# Mutating an antibody Fv against a Rieske (2Fe-2S) protein

The target, a Rieske (2Fe-2S) protein or one domain of it: MGQWIEACGTDEISEGAMRSITLEGKEILLARASDRFYAAENRCPHMGARLSEGALAGTVVTCPRHGSRFALTDGKVIEWAKLPPIISKVSKMIRRPRGLLTFPVKVENGRISVEI

The starting antibody Fv: VH: DVQLQESGPSLVKPSQTLSLTCSVTGDLIELEYLSWIRKFPGNRLEYMGYVNLDGEAFYNPSLKSRISITRDTSKNQYYLDLNSVTTEDTATYYCANSILDYWGQGTLVTVSA VL: DIVLTQSPATLSVTPGNSVSLSCRASQSVSNYLHWYQQKSHESPRLLIKYTGIRDSGIPSRFRGRGRGTRFRLSINSVETEDFGMYFCQQSYSDFATFGGGTKLEIK

Predicted starting complex, target first:
């Protein structure tokens, strides 16, 4: 169903680095860890902060807004944002924990492609 | 971006209630909940409490019997009331958003007879 | 309450030199440790969030590290605009607490 779209060259992402790129109108997080490349939605499932502005430790990304952590290997929640002690039950600010949507990546001839 | 600005009296007498307003404009998604913080002479910062978008508040236990934080949704205004003040409540008062990355300019309140 | 102890209280430095400021927590705060700068007559400015993530617009000479109970803020090649107060703040507990601050001043 998906379509492979070329994102960038492998030399544009250093080991341990992340960047944001827009592919077909989707804001995609690209990351390099242990000489492998990973792709995920760039907007944090919690409140939509840009994950590319956070931190990457191994394959785990930390959201810069509230500190949620996700594994880039499969999108699983490592740690959901710590909530304040009093959260309105009707507040739209509260989100159920949700994994990060990830995308297949391939590298051909020094070029990174993502299946959207 | 969200913008915050404190307003209220700069001088309050002992035993009175200190009342301040925080006016909020801009992207309210970045506000989430509204915090009050104060800085005493000598540069000590104290987190006073917050109020969420439904008007539910959480207070620093050291202030719990004297503090009220409320809001008026129609005006995007948030209020701090601190009862029974003493000279030890002299401080610069700030409002800030939930994660404390947007702060008002601060307002100095002096408690003096 | 989680007590944050900052050291040194005052740090004198010649511009161009590098410094390191310390923040110690009375109990673990995981990575929920943040750093602020406050210059005279200004509001606190967030520098570093979640131990090591620079806030938007913060120069790369500011770096945070640490975990658990011990944290440091490094400023490489201090510039004249960097002088002022520096506070750490934790968001691990139900309400935030701040360190007592480190004053960075010109030598």
């Amino acid at each position: 169903m998906g379509q492979w779209i070329e994102a960038c060259g492998t030399d544009e992402i250093s080991e341990g680095a992340m960047r944001s790129i827009t592919l077909e109108g989707k804001e995609i997080l690209l990351a390099r860890a242990s000489d492998r490349f990973y792709a995920a939605e760039n907007r944090c499932p919690h409140m939509g902060a840009r994950l590319s502005e956070g931190a990457l430790a191994g394959t785990v990304v930390t959201c810069p807004r509230h500190g949620s952590r996700f594994a880039l290997t499969d999108g699983k929640v490592i740690e959901w944002a710590k909530l304040p002690p009093i959260i309105s039950k009707v507040s739209k600010m509260i989100r159920r924990p949700r994994g990060l949507l990830t995308f297949p990546v391939k590298v051909e001839n020094g070029r990174i492609s993502v299946e959207i | 971006d969200v913008q915050l600005q404190e307003s209220g009296p700069s001088l309050v007498k002992p035993s009175q209630t200190l009342s301040l307003t925080c006016s909020v404009t801009g992207d309210l998604i970045e506000l989430e909940y509204l915090s009050w913080i104060r800085k005493f002479p000598g540069n000590r910062l104290e987190y006073m409490g917050y109020v969420n978008l439904d008007g539910e508040a959480f207070y620093n236990p050291s202030l719990k019997s004297r503090i009220s934080i409320t809001r008026d949704t129609s005006k995007n205004q948030y209020y701090l009331d601190l009862n029974s003040v003493t000279t030890e409540d002299t401080a610069t008062y700030y409002c800030a958003n939930s994660i404390l990355d947007y702060w008002g300019q601060g307002t100095l309140v002096t408690v003096s007879a | 309450d989680i007590v944050l102890t900052q050291s040194p209280a005052t740090l004198s430095v010649t511009p161009g030199n590098s410094v390191s400021l310390s923040c110690r927590a009375s109990q673990s705060v995981s990575n929920y440790l943040h750093w602020y700068q406050q210059k005279s007559h200004e509001s606190p400015r967030l520098l570093i969030k979640y131990t090591g993530i620079r806030d938007s617009g913060i120069p790369s000479r500011f770096r945070g590290r640490g975990r658990g109970t011990r944290f440091r803020l490094s400023i490489n090649s201090v510039e004249t605009e960097d002088f002022g107060m520096y506070f750490c703040q934790q968001s691990y507990s139900d309400f935030a607490t701040f360190g007592g601050g480190t004053k960075l001043e010109i030598k």

The target site is mostly loops, including Met47, Pro64 to His66 and much of Glu79 to Met93, bordered by strand residues such as Ala55, Thr62 and Arg69. Binder residues are labelled VH or VL and numbered sequentially along each chain.

Every structure and binding outcome here comes from computation, not measurement. The starting Fv has no reliably predicted position on the target.

## Round 1: VH Tyr33Trp/Ser98Tyr

Both mutations enlarge side chains, in CDR-H1 and CDR-H3, whose starting contacts are unknown. According to the prediction, the pair makes the binder worse at holding the target. The placement stays uncertain, leaving no contacts to explain why. The starting design remains.

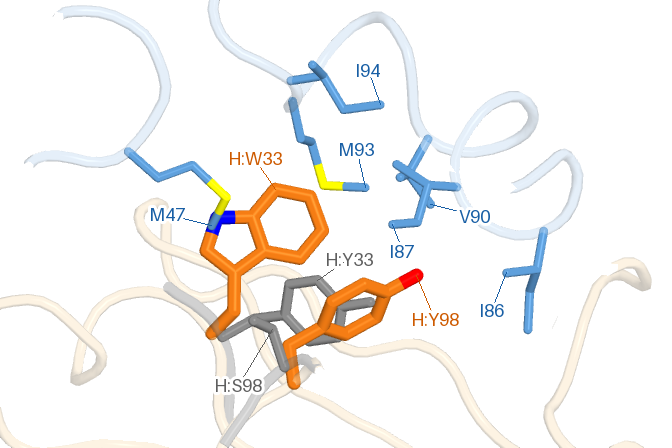
VH Tyr33Trp/Ser98Tyr near target Met47, Ile87 and Met93, with the old binder overlaid on the new pose, old side chains gray, new ones orange and target residues blue. Only one of the repeated predictions is pictured each time, with dashes for its possible hydrogen bonds; a bond that most other predictions lack is treated as absent in the text.

## Round 2: VL Tyr32Arg

VL Tyr32, in CDR-L1, likewise has no dependable contacts. With arginine here, the predicted association is favored over the starting design, and the mutation is kept.

A definite pose emerges. VL Arg32 forms a salt bridge with target Glu79, hydrogen-bonds to the His66 and Trp80 backbones, and rests against Ala81 and Lys82. Its charged group, with several hydrogen-bond donors, probably anchors the Fv by linking two stretches of the target.

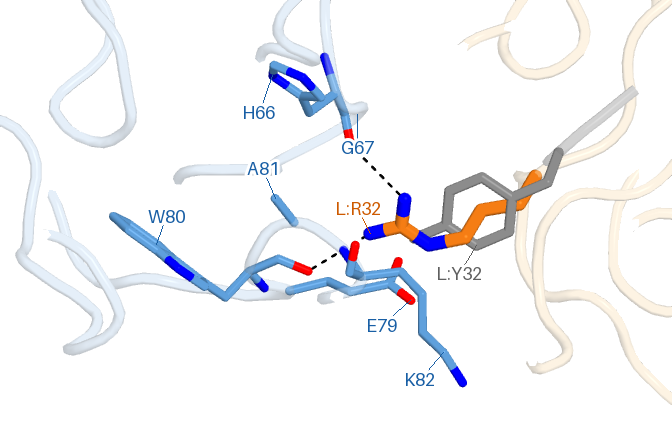
VL Tyr32Arg with target His66, Glu79, Trp80 and Lys82.

## Round 3: VH Ile29Tyr and VL Ile53Ser

VH Ile29 (CDR-H1) grazes target Arg65, while VL Ile53 (CDR-L2) lies against Gly54, Ala55, Thr62 and Pro64. Carrying both mutations, the modelled complex appears less stable than the best design so far, so they are dropped.

The pose becomes uncertain. Small, polar serine may leave the isoleucine's patch uncovered, but this round cannot separate the two changes.

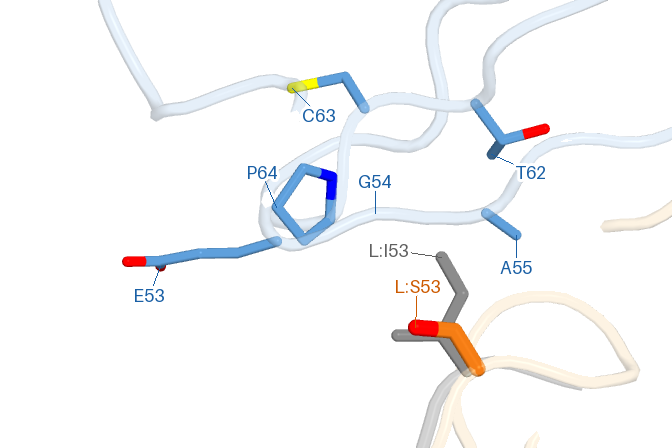
VL Ile53Ser overlaid on the earlier pose, with target Gly54, Ala55, Thr62 and Pro64.

## Round 4: VH Glu30Tyr and VL Asp94Met

The backbone of VH Glu30 (CDR-H1) hydrogen-bonds to target Arg65. VL Asp94 (CDR-L3) forms a salt bridge with Lys82 and touches Pro85. In short, the predicted binding is far worse, and neither mutation stays.

No reliable pose remains. Removing two acids that face basic target residues is a plausible cause, though either could dominate.

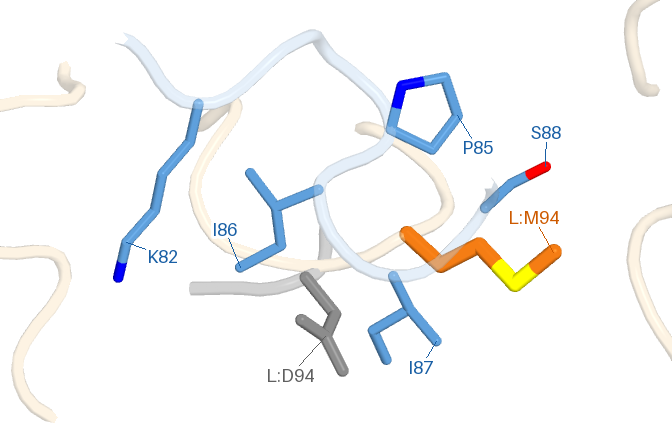
VL Asp94Met with target Lys82 and Pro85.

## Round 5: VH Tyr50Met

VH Tyr50 (CDR-H2) sits against target Pro85 and hydrogen-bonds to the Ile86 backbone. Methionine improves the predicted binding and is carried forward.

VH Met50 contacts Pro84 instead. VH Glu56 gains contact with target Ser88 and VL Arg32 bonds to the Gly67 backbone, while VH Asp54 loses its Ser88 packing and a bond to the Lys89 backbone. A flexible, nonpolar side chain may let this proline-rich loop settle more comfortably.

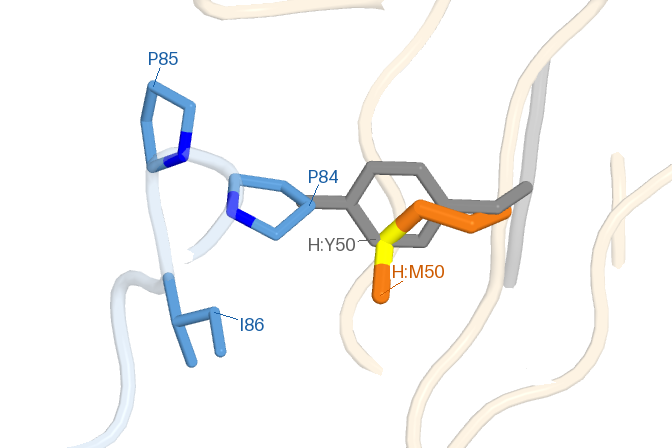
VH Tyr50Met with target Pro84, Pro85 and Ile86.

## Round 6: VH Asp54Ser and VL Asn31Asp

VH Asp54 (CDR-H2) hydrogen-bonds to target Ser88, and VL Asn31 (CDR-L1) only brushes Thr62, Arg69 and Glu79. The pair is predicted to make the binder far worse at holding the target and is discarded.

The pose shifts. VH Ser54 has no lasting contact, and VL Asp31 pairs with target Lys82. VH gains packing on Ile86 and Ile87, but CDR-H1 loses contacts with Arg65, His66 and Met93. The new salt bridge apparently cannot offset these losses.

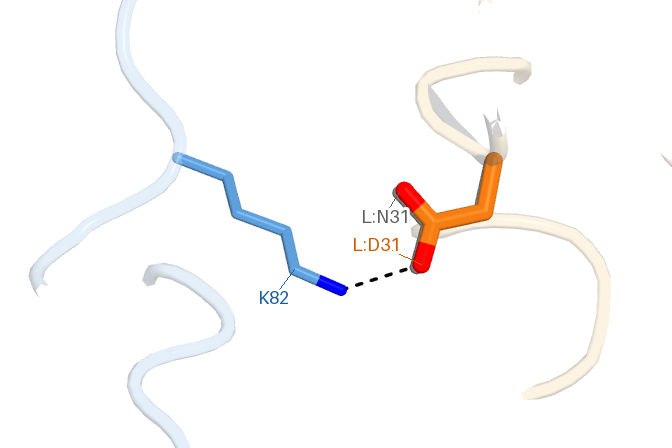
VL Asn31Asp with target Lys82, the old binder overlaid on the new pose.

## Round 7: VH Glu30Val and VL Ser30Ile

VH Glu30 bonds to target Arg65 through its backbone, and VL Ser30 (CDR-L1) hydrogen-bonds to Glu79. With both replaced, the computed association is strongly disfavored relative to the best design so far, which stands.

The Fv again lacks a dependable placement. Branched, nonpolar side chains probably suit these charged neighbors poorly, although neither mutation is tested alone.

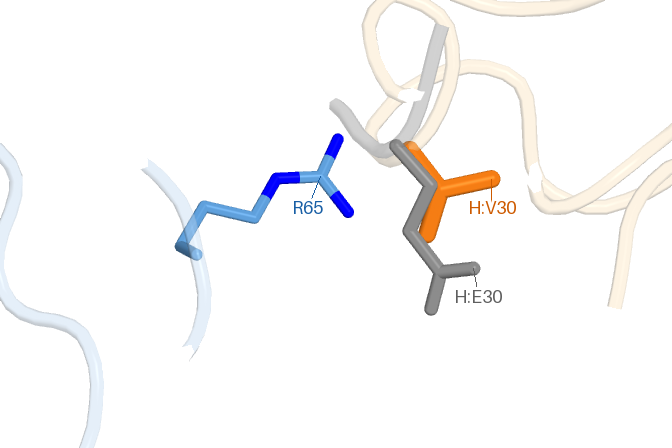
VH Glu30Val overlaid on the earlier pose, with target Arg65.

## Round 8: VH Ile99Arg and VL Asn31Tyr

VH Ile99 (CDR-H3) leans on target Arg65, while VL Asn31 makes only glancing contacts. With these mutations the modelled complex appears more stable, and both are kept.

VH Arg99 lies along Arg65 and His66, and VL Tyr31 rests on Arg69. VH Phe58 gains contact with Ile86, while a few contacts go, including the VH Glu30 bond. Added packing may outweigh the repulsion between VH Arg99 and target Arg65, but the credit cannot be divided.

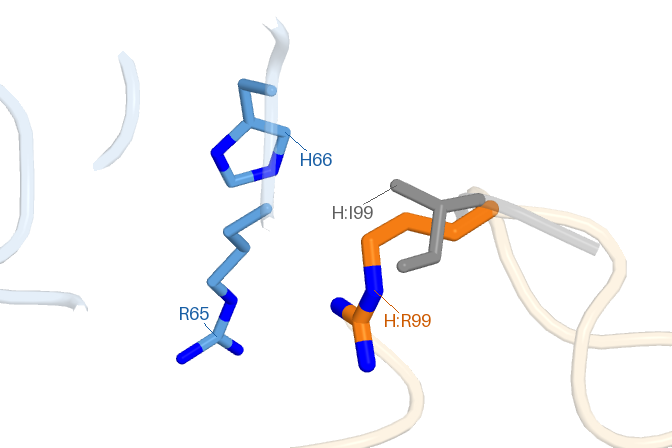
VH Ile99Arg with target Arg65 and His66.

## Round 9: VH Phe58Asn

VH Phe58 (CDR-H2) covers target Pro85 and Ile86. In a word, the predicted effect is neutral, so phenylalanine stays. Asparagine retains only the Ile86 contact, suggesting that the ring is dispensable.

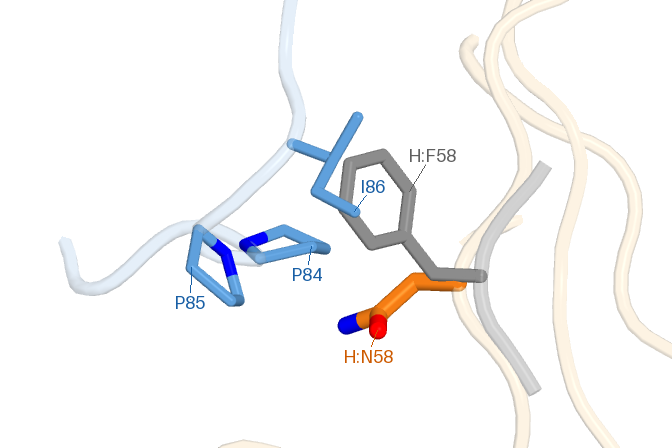
VH Phe58Asn with target Pro85 and Ile86.

## Round 10: VL Gly52Leu

VL Gly52 (CDR-L2) makes no consistent target contact. Leucine improves the computed binding and joins the design. It reaches target Ala55, probably extending the nonpolar patch already covered by VL Ile53.

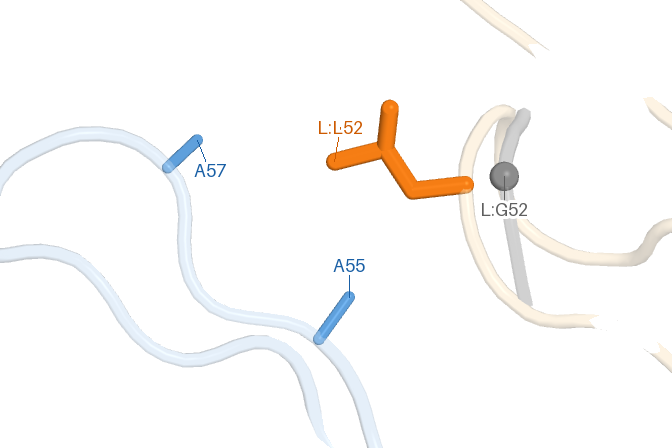
VL Gly52Leu with target Ala55 and Ala57.

## Round 11: VL Arg32Tyr

This reversion replaces the arginine that pairs with target Glu79 and bonds to the His66, Gly67 and Trp80 backbones. According to the prediction, tyrosine holds the target less well, so arginine stays.

VL Tyr32 touches Glu79 and Lys82 and bonds to the Trp80 and Lys82 backbones. The salt bridge and the links to His66 and Gly67 disappear, as does VL Tyr50's contact with Thr62. This supports the anchoring role inferred in round 2.

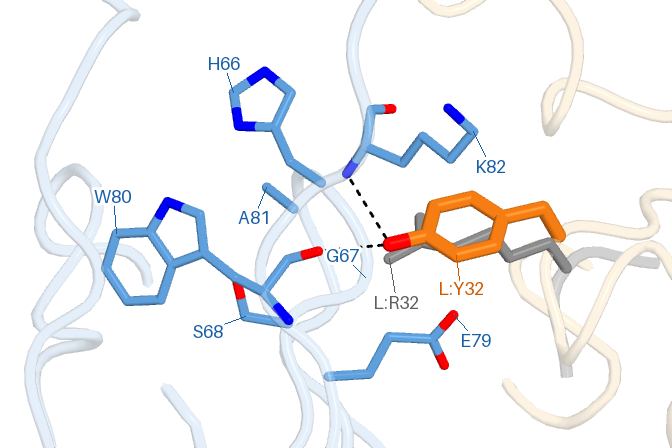
VL Arg32Tyr with target His66, Gly67, Glu79, Trp80 and Lys82.

## Round 12: VH Ile29Tyr

VH Ile29 still only skims target Arg65. With tyrosine, the predicted association is favored over the best design so far, and the mutation is kept.

VH Tyr29 packs against Arg65 and hydrogen-bonds to it, including through its backbone, while VH Glu30 gains a salt bridge there. Fuller engagement of this arginine likely explains the gain. It also points to VL Ile53Ser as the problem in round 3, though the surrounding design has since changed.

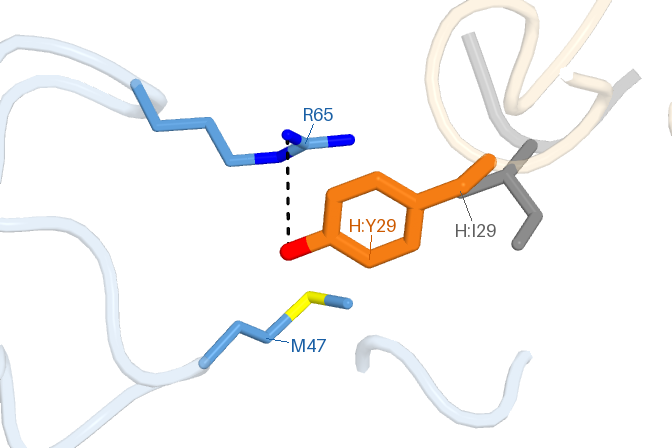
VH Ile29Tyr with target Met47 and Arg65.

## Round 13: VL Tyr31Lys

VL Tyr31 rests on target Arg69. Carrying lysine, the modelled complex appears far less stable, so tyrosine is retained. The pose becomes unreliable, plausibly because a ring that can lie against arginine gives way to a repelling positive charge.

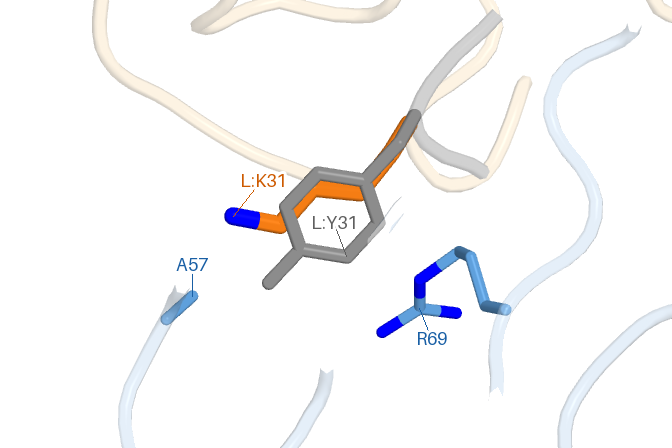
VL Tyr31Lys overlaid on the earlier pose, with target Ala57 and Arg69.

## Round 14: VH Asn52Asp/Glu56Leu

In CDR-H2, VH Asn52 touches target Ile87 and VH Glu56 touches Val90. In a word, predicted binding is better, and both mutations are kept.

VH Asp52 retains Ile87 and bonds to the Ser88 backbone, while VH Leu56 contacts Ile86 and Ile87. VH Asp54 regains its Ser88 packing, and VL Tyr50 loses a bond to the Arg65 backbone. Together the mutations seem to match this loop's nonpolar side chains and polar backbone.

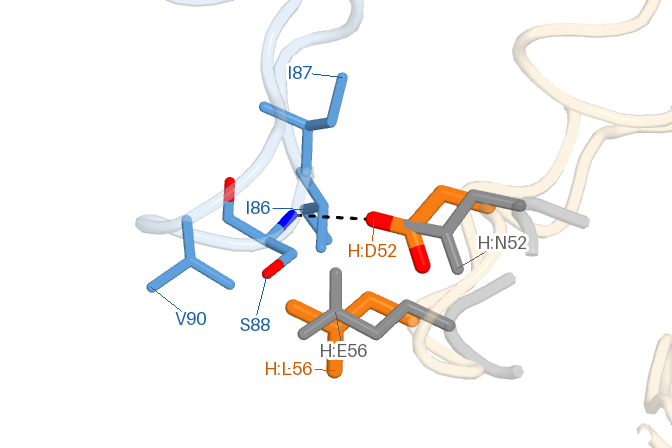
VH Asn52Asp/Glu56Leu with target Ile86, Ile87, Ser88 and Val90.

## Round 15: VL Tyr92Gln

VL Tyr92 (CDR-L3) lies against target Lys82. Glutamine does essentially nothing to predicted binding and is not adopted. Its backbone bonds to Lys82, while VL Arg32 loses its bonds to His66 and Gly67, so gains and losses may cancel.

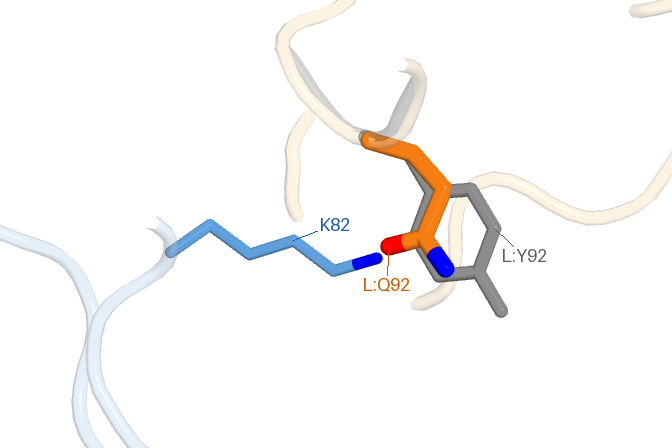
VL Tyr92Gln with target Lys82.

## The final design

The best design overall comes from round 14: VH: DVQLQESGPSLVKPSQTLSLTCSVTGDLYELEYLSWIRKFPGNRLEYMGMVDLDGLAFYNPSLKSRISITRDTSKNQYYLDLNSVTTEDTATYYCANSRLDYWGQGTLVTVSA VL: DIVLTQSPATLSVTPGNSVSLSCRASQSVSYRLHWYQQKSHESPRLLIKYTLIRDSGIPSRFRGRGRGTRFRLSINSVETEDFGMYFCQQSYSDFATFGGGTKLEIK

It carries VH Ile29Tyr/Tyr50Met/Asn52Asp/Glu56Leu/Ile99Arg and VL Asn31Tyr/Tyr32Arg/Gly52Leu. It is predicted to bind far better than the start, with a confidently modelled interface.

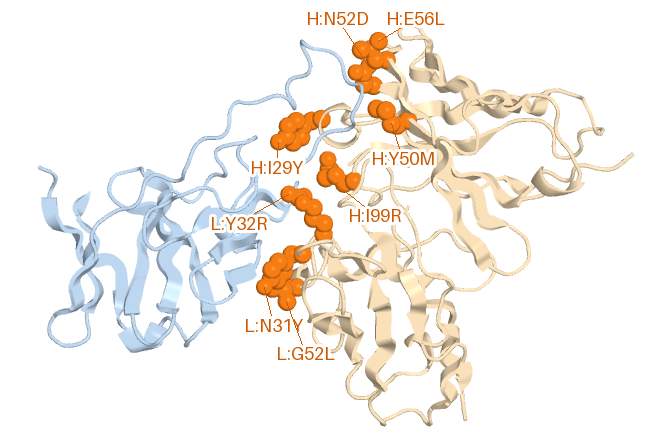
The final complex, with the target pale blue, the binder pale orange and side chains that differ from the start as orange spheres.

## What this target wants

The predictions favor arginine at VL 32, joining target Glu79 to nearby backbone, with VL Ser30 also bonding to Glu79. They favor tyrosine against the target's arginines: VH 29 at Arg65 and VL 31 at Arg69. The acids VH Glu30 and Glu32 also engage Arg65, where VH Arg99 is tolerated despite its charge.

Nonpolar side chains are favored at VL 52 and 53, around target Ala55, and at VH 50 and 56, along Pro84 to Ile87. Aspartates at VH 52 and 54 supply hydrogen bonds to Ser88. VH 58 and VL 92 each tolerate a polar replacement for their rings.

The predictions disfavor lysine at VL 31 and tyrosine at VL 32. On weaker evidence from paired mutations, they also discourage shrinking VL Ile53, enlarging VH 33 and 98 together, or replacing VH Glu30, VH Asp54, VL Ser30 or VL Asp94.